# Side chains at the interface of a CheW minibinder

The target was the chemotaxis protein CheW from a Moraxellaceae bacterium: MATTQLTLNQTTLLGATTGTIACLLAPIVGRQLLLPNVTVAEVLPATDMLPAPAGAAEWHQGYITWRDTSIPVFAFEGLNGETTPREYQRVVILNTVTGSTQLPLYGVVVQGVPRVAKVKIAQLEDLEGAPVGPVEFLQVRYAGELSVIPDLDAIEARIAP

The starting design was an 81-residue minibinder: MKLKEKLKIKDIREKFKKRNNNYDVTEYVKKKGGIDKIVDVIVKIYEESSILSIIYLYLLAFFFNKKILDEILEKLEKKLQ

Computed backbone of the complex, before any changes:
């Protein structure tokens, strides 16, 4: 486990000398999430998800059990003030990266099969004039695909119990 | 773009000051001369697009422990500011 994560980090840092970085590309409604791969713990089928409690925010989709841990699952679109989707195929499990929550993990529902890519930063296109949503760091176009880089601090602050 | 040019290295420093990353990659990165090479790549990207350099730094920062990140940020500040 730790050796595999260290090897991935070493490979990513070597790629940094050439302007690349390992990312998970995860489809959402209308766009794709562009996530630094080190934050990704696992990808699970959404069929294992249990519903959120009554009265939960619309973007709080439910819970999923992974490695004997109940993990809360959210919709990026809803957190971002967009329409929360009613159907999804997978859950991306993320390690929390801030100290603003006691949660070690949380999930994000996605619209298809995420894939790992070695993203070349020089191939990104900044989206001029695009508004930045409340949980977005920035929007970019990668290889023609509209992509959003999430603001993970903002997400974690929003979902904190 | 003027709005996006307000994103600065200090903004990255603020976003990552609460991070608790314990990856022990310091010796590997230093052994390969990686810090200076990473800084040089970011500077070269900056010459084409300051916003792309900040995006790259944001994404890379998740992979670094705080000591390495602080060193990279310090070197970038000297070269870009």
């Amino acid at each position: 486990m730790a050796t595999t994560q260290l090897t991935l980090n070493q490979t990513t840092l070597l790629g940094a000398t050439t302007g690349t970085i390992a990312c998970l590309l995860a489809p959402i409604v209308g766009r794709q999430l562009l996530l630094p791969n080190v934050t990704v713990a696992e990808v699970l089928p959404a069929t294992d998800m249990l519903p959120a409690p009554a009265g939960a925010a619309e973007w709080h989709q439910g819970y999923i059990t992974w490695r004997d841990t109940s993990i809360p699952v959210f919709a990026f679109e809803g957190l971002n003030g967009e329409t929360t989707p009613r159907e999804y195929q997978r859950v991306v499990i993320l390690n929390t990266v801030t100290g603003s929550t006691q949660l070690p993990l949380y999930g994000v529902v996605v619209q298809g099969v995420p894939r790992v890519a070695k993203v070349k930063i020089a191939q990104l296109e900044d989206l001029e004039g695009a508004p930045v949503g409340p949980v977005e760091f920035l929007q970019v176009r990668y290889a023609g695909e509209l992509s959003v880089i999430p603001d993970l601090d903002a997400i974690e602050a929003r979902i904190a119990p | 773009m003027k709005l996006k040019e307000k994103l600065k290295i200090k903004d990255i420093r603020e976003k990552f000051k609460k991070r608790n990353n314990n990856y022990d990659v310091t010796e590997y990165v230093k052994k390969k001369g990686g810090i200076d090479k990473i800084v040089d790549v970011i500077v070269k990207i900056y010459e084409e697009s300051s916003i792309l350099s900040i995006i790259y730094l944001y994404l890379l920062a998740f992979f670094f422990n705080k000591k390495i990140l602080d060193e990279i940020l310090e070197k970038l500040e000297k070269k870009l500011q």

The site combined a helical stretch of the target, around L13 and A16, with a largely hydrophobic surface including I21, P36, I121 and F137. The binder laid its fourth helix across that surface, with its other helices and a loop around the edges.

None of these binders was made or tested, and all structures and binding effects are predictions. Each variant was built on the baseline, the best design up to that point, and compared with it.

## M to K at position 1, Y to A at position 28

This variant was neither a better nor a poorer predicted binder, and the baseline stayed. At the binder's N terminus, M1 had grazed target G129, whereas lysine lay against P131 and G133. In helix 2, alanine gave up the tyrosine's packing on target Q10 and L14. The two effects may have cancelled, or both may have been small.

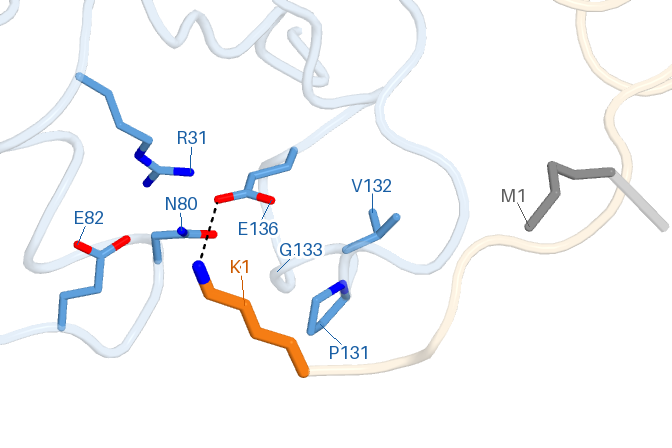
M to K at position 1 near target P131 and G133, with the old binder laid onto the new pose, the old side chain gray, the new one orange and target residues blue. The close-ups each come from a single predicted structure, whose polar contacts are dashed; a bond that most other predictions lack is treated as absent in the text.

## R to N at position 19, L to E at position 59

The pair gave a far poorer predicted binder, with no reliable pose. The binder's loop residue R19 had only brushed target V97, but L59, in helix 4, had rested on target I21, L34 and P36. Burying a carboxylate among those nonpolar side chains was the likelier problem, though the substitutions were not separated.

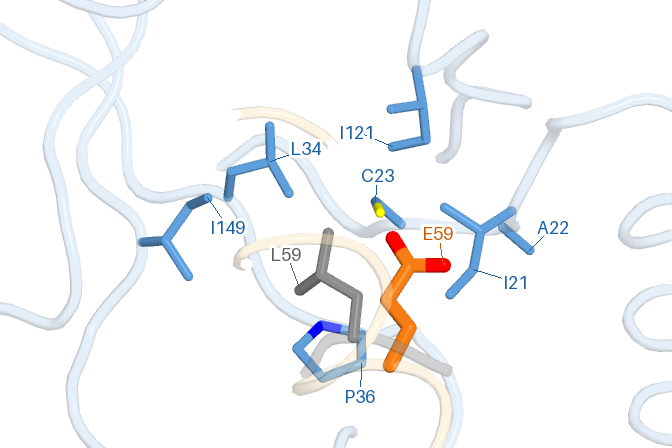
L to E at position 59, laid onto the earlier pose beside target I21, L34 and P36.

## L to F at position 59

Phenylalanine made a better predicted binder and became the baseline. The ring kept the leucine's contacts with target I21 and P36, let go of L34, and reached C23, I121 and I149. A larger nonpolar side chain apparently filled this pocket more completely.

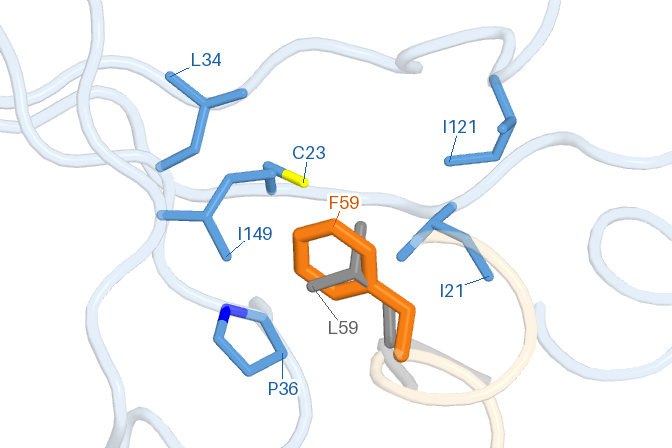
L to F at position 59, among target I21, C23, P36, I121 and I149.

## I to F at position 54

The result was a far poorer predicted binder. The binder's I54, also in helix 4, had packed against target F137, and phenylalanine found no lasting contact. The rigid ring probably could not fit where the compact, branched isoleucine had sat.

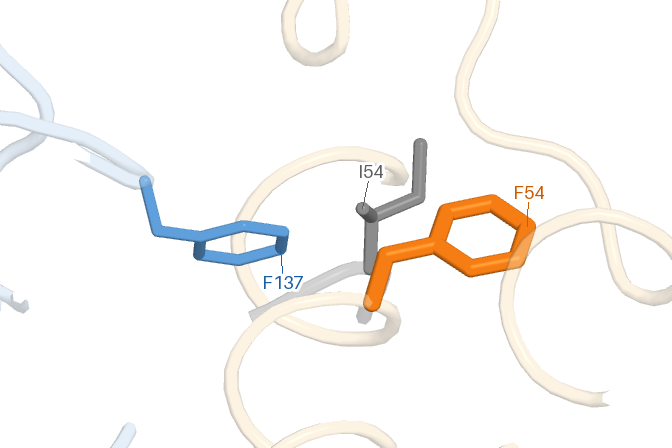
I to F at position 54, with target F137.

## Y to F at position 56

Removing the hydroxyl left a poorer predicted binder. The ring, on binder helix 4, still packed against target G19, I21 and I121, but the hydrogen bond to the backbone of A16 was gone. That suggested the tyrosine's polar tip contributed something that packing could not replace.

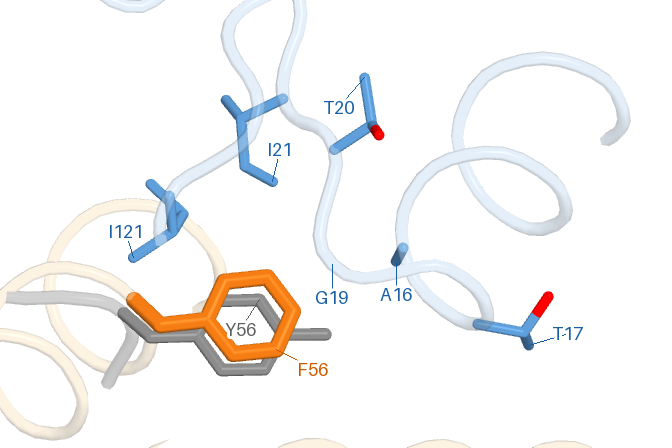
Y to F at position 56, beside target A16, G19, I21 and I121.

## D to T at position 24

This variant was a much poorer predicted binder. The binder's D24, in the loop before helix 2, had scarcely met target L6, and threonine made no consistent contact. So small a change in contacts did not explain the loss; the aspartate may have helped shape the loop.

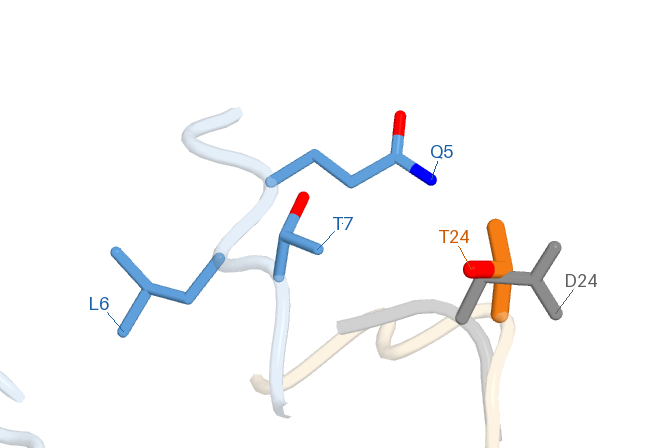
D to T at position 24, near target Q5, L6 and T7.

## Y to N at position 28

Asparagine produced a poorer predicted binder. In this baseline the binder's Y28 lay on target L13, while the shorter, polar side chain only skimmed L6. Lost packing may have contributed, but alanine had been tolerated in an earlier pair, so the ring was not necessarily essential.

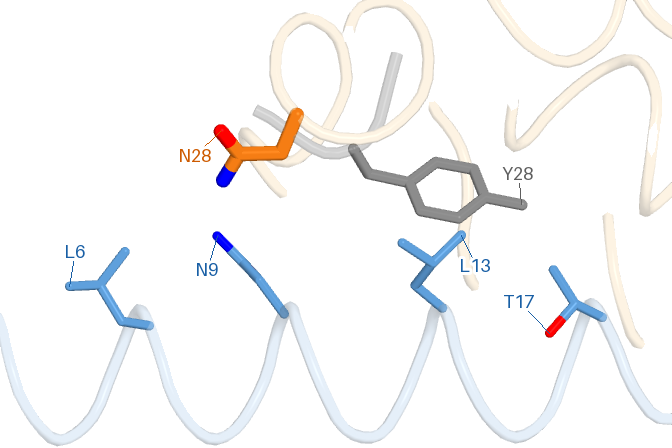
Y to N at position 28, near target L6, N9 and L13.

## N to H at position 22

With histidine, the design was a far poorer predicted binder. The binder's loop residue N22 had lightly touched target T4, Q5 and L6, and histidine just reached T96. These faint contacts left the outcome unexplained, although asparagine can favor turn geometries that suit other residues less well.

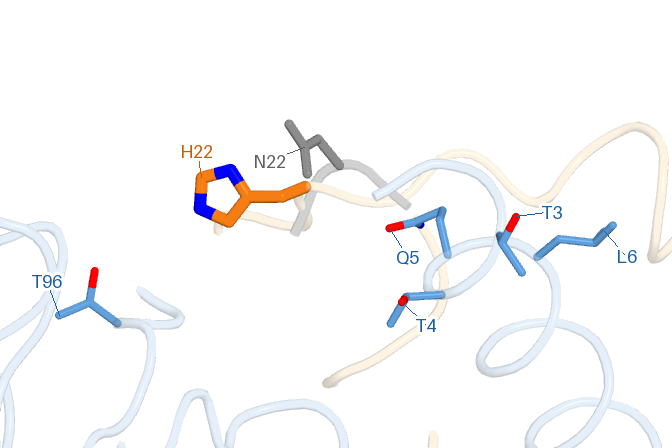
N to H at position 22, with target T4, Q5, L6 and T96.

## V to I at position 25, I to N at position 51

Together these made a better predicted binder, and both entered the baseline. In the binder's loop, isoleucine extended the valine's contact with target L13 to N9 and T12. In helix 4, asparagine gave up packing on target L138 but added a hydrogen bond to D126, a natural partner for an amide.

The binder's loop also engaged further: R19 hydrogen-bonded to the backbone of target V97, N20 met T98, and N22 met N95. Neither substitution could be credited alone.

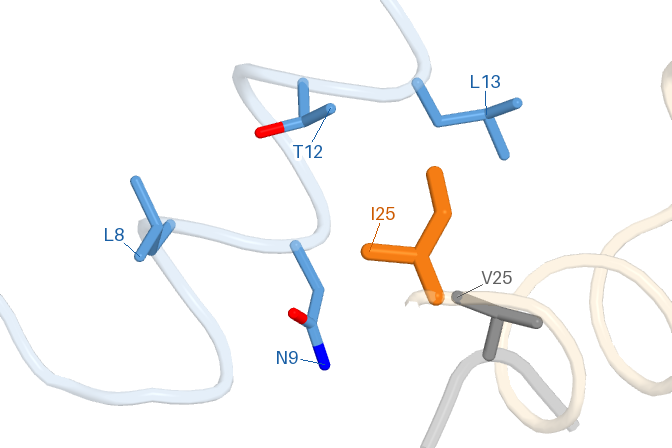
V to I at position 25, beside target N9, T12 and L13.

## R to P at position 19

Proline gave a far poorer predicted binder. The binder's R19 had formed a salt bridge with target D153 as well as its bond to V97, and proline kept neither. Binder N20 and N22 also lost their hold on target T98 and N95, suggesting that the constrained backbone had rearranged the loop.

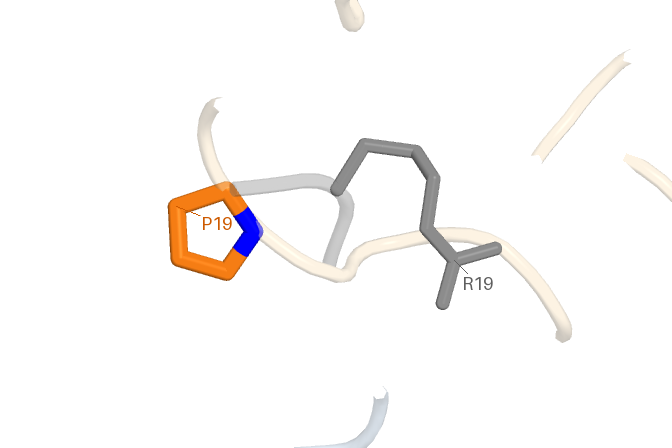
R to P at position 19, with the old binder laid onto the new pose and no target residue close enough to draw.

## N to F at position 21

This too was a much poorer predicted binder. Phenylalanine packed on target V97, which the asparagine had only grazed. However, binder R19 lost its hydrogen bond to V97, and K18 left target T98. The bulky ring seemed to gain its contact at the expense of its neighbors.

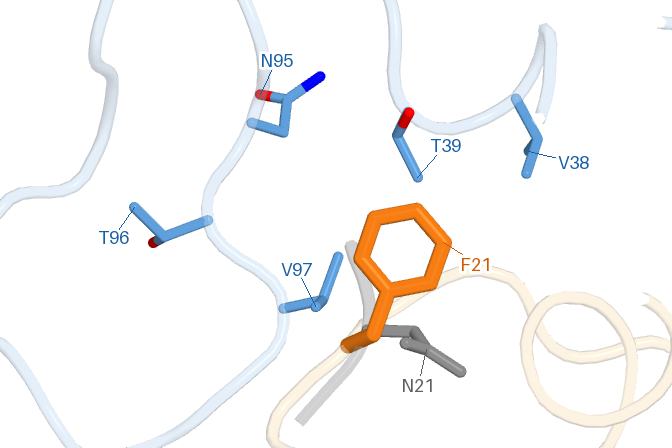
N to F at position 21, near target N95, T96 and V97.

## Y to H at position 23

A far poorer predicted binder resulted. The binder's loop residue Y23 had packed on target L8, T12 and V38 and hydrogen-bonded to N9 and T12. Histidine held none of these, and the loop's contacts with target N95, V97 and T98 receded too. The shorter ring probably lacked the reach to anchor the loop.

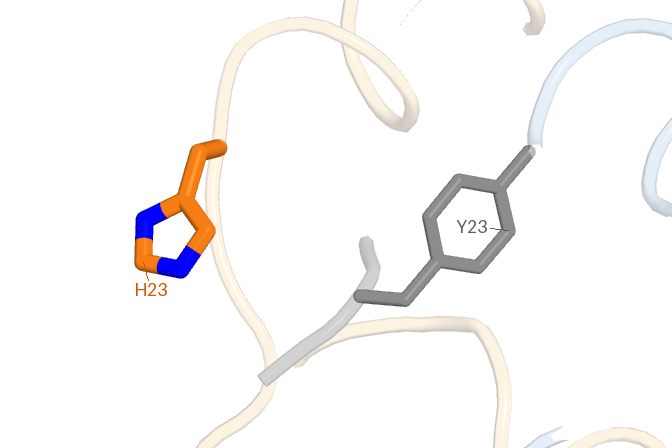
Y to H at position 23, with the old binder laid onto the new pose and no target residue within drawing range.

## F to H at position 59

The histidine variant was a far poorer predicted binder. It retained target I21 and P36 but lost C23, L34, I121 and I149, all of which phenylalanine touched in this baseline. A ring alone was evidently insufficient, as the pocket appeared to favor a large nonpolar side chain over a smaller, polar one.

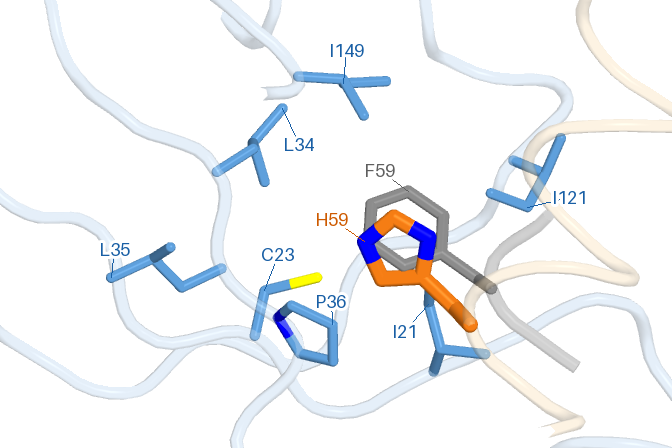
F to H at position 59, among target I21, C23, L34, P36, I121 and I149.

## V to A at position 41, Y to K at position 56

These substitutions yielded a far poorer predicted binder, and the pose shifted. In binder helix 3, alanine lost the valine's packing on target T17 and T18. Lysine kept only target I121, abandoning the tyrosine's other packing and its hydrogen bonds to the backbone of G15, A16 and G19. This fitted the earlier cost of removing the hydroxyl, but the blame could not be divided.

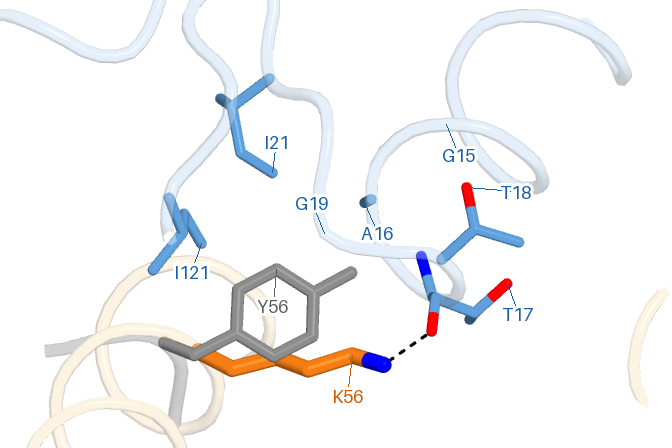
Y to K at position 56, with target G15, A16, G19, I21 and I121.

## Y to W at position 28, I to S at position 38

The combination was a much poorer predicted binder. Tryptophan kept target Q10 and L13, trading the tyrosine's contacts with L6 and N9 for L14. In binder helix 3, I38 had covered target A16 and T17, whereas serine hardly reached T17. Either the bulkier ring or the lost nonpolar packing could have been responsible.

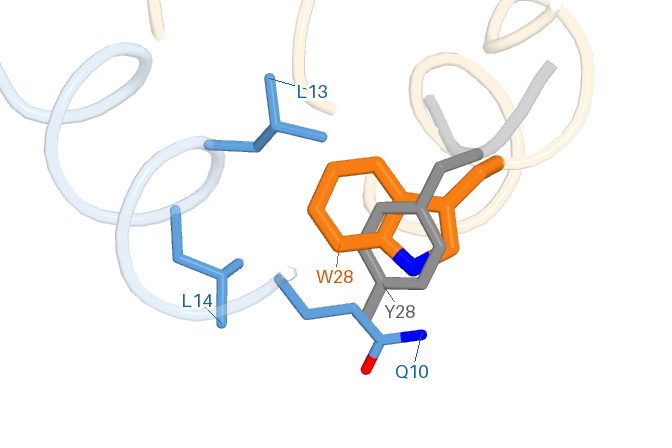
Y to W at position 28 near target Q10, L13 and L14, with the old binder laid onto the new pose.

## N to Y at position 22

Tyrosine made a far poorer predicted binder. It lost the asparagine's contact with target N95, while binder K18 and R19 lost their links to target T98 and V97. Like histidine before it, this ring may have been a poor fit for the loop's shape.

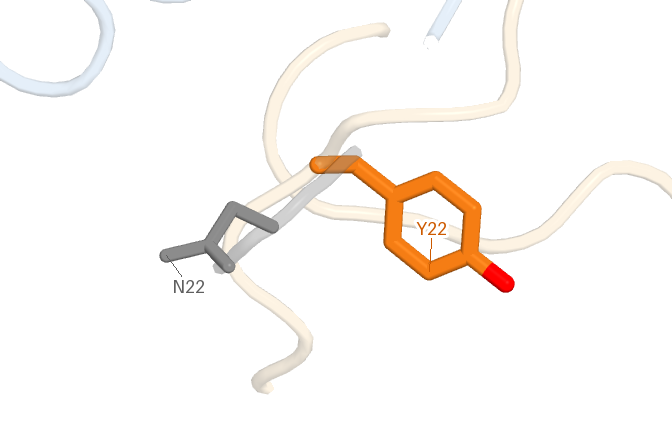
N to Y at position 22, with the old binder laid onto the new pose and no target residue near enough to show.

## N to E at position 20

Glutamate also left a far poorer predicted binder. The binder's N20 had packed on target T98 and shared a backbone-to-backbone hydrogen bond with V97, which glutamate merely brushed. Because that bond did not involve the side chain, its loss pointed to a change in the loop's conformation or placement.

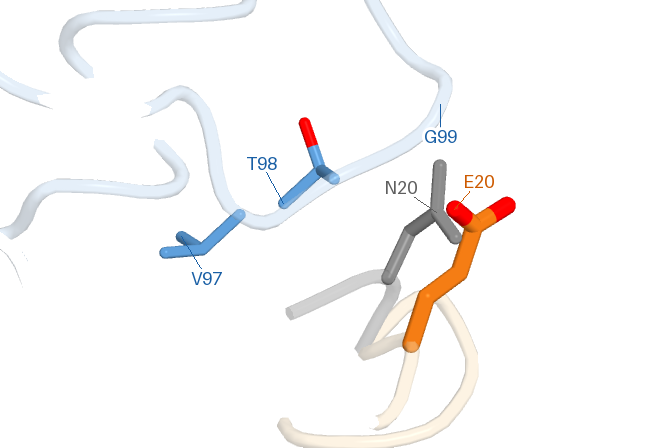
N to E at position 20, beside target V97, T98 and G99.

## R to Q at position 19, L to K at position 60

This variant was a far poorer predicted binder despite new hydrogen bonds. Glutamine bonded backbone to backbone with target T98, but lost the arginine's bond to V97 and salt bridge with D153. In binder helix 4, lysine reached the backbone of target T20, where leucine had just touched A16. The lost charge pair or a poorly solvated lysine could each have outweighed the gains.

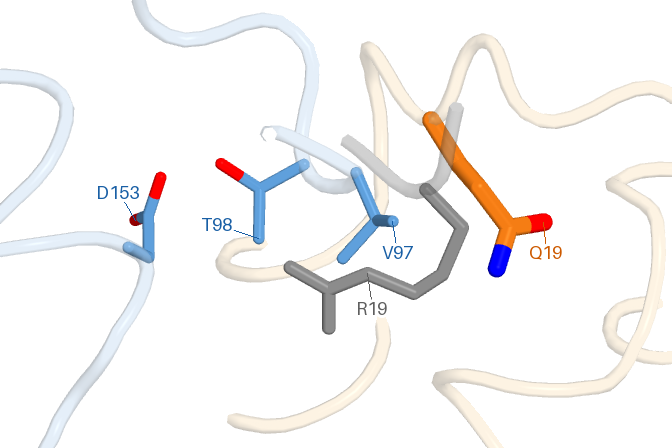
R to Q at position 19, with target V97, T98 and D153.

## The resulting design

The best design carried L to F at position 59, V to I at position 25 and I to N at position 51. It was a far better predicted binder than the start, with a confidently modelled interface.

Its sequence was: MKLKEKLKIKDIREKFKKRNNNYDITEYVKKKGGIDKIVDVIVKIYEESSNLSIIYLYFLAFFFNKKILDEILEKLEKKLQ

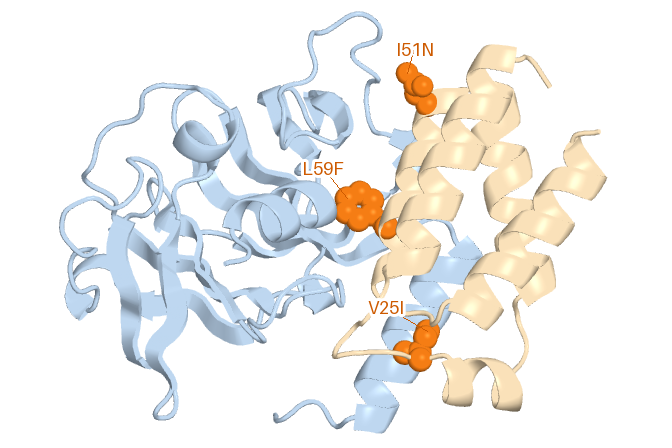
The final complex, with the target pale blue, the binder pale orange and side chains that differ from the start as orange spheres.

## What this target wants from a binder

The predictions favored a nonpolar center on binder helix 4. Phenylalanine at position 59 filled the pocket around target I21, C23 and I149, isoleucine at 54 met F137, and tyrosine at 56 combined packing with hydrogen bonds to the target backbone near A16.

At the edges, they favored tyrosine at binder position 23 against the target's N-terminal helix, and arginine at 19 beside target V97 and D153. Isoleucine at 25 and asparagine at 51 were favored as a pair, while binder Y28, I38 and V41 supplied further packing.

The models argued against polar side chains at binder position 59, a ring at 54 and loss of the hydroxyl at 56. They also disfavored every substitution tried in the binder's loop from 19 to 24, even where the original residue made little contact with the target.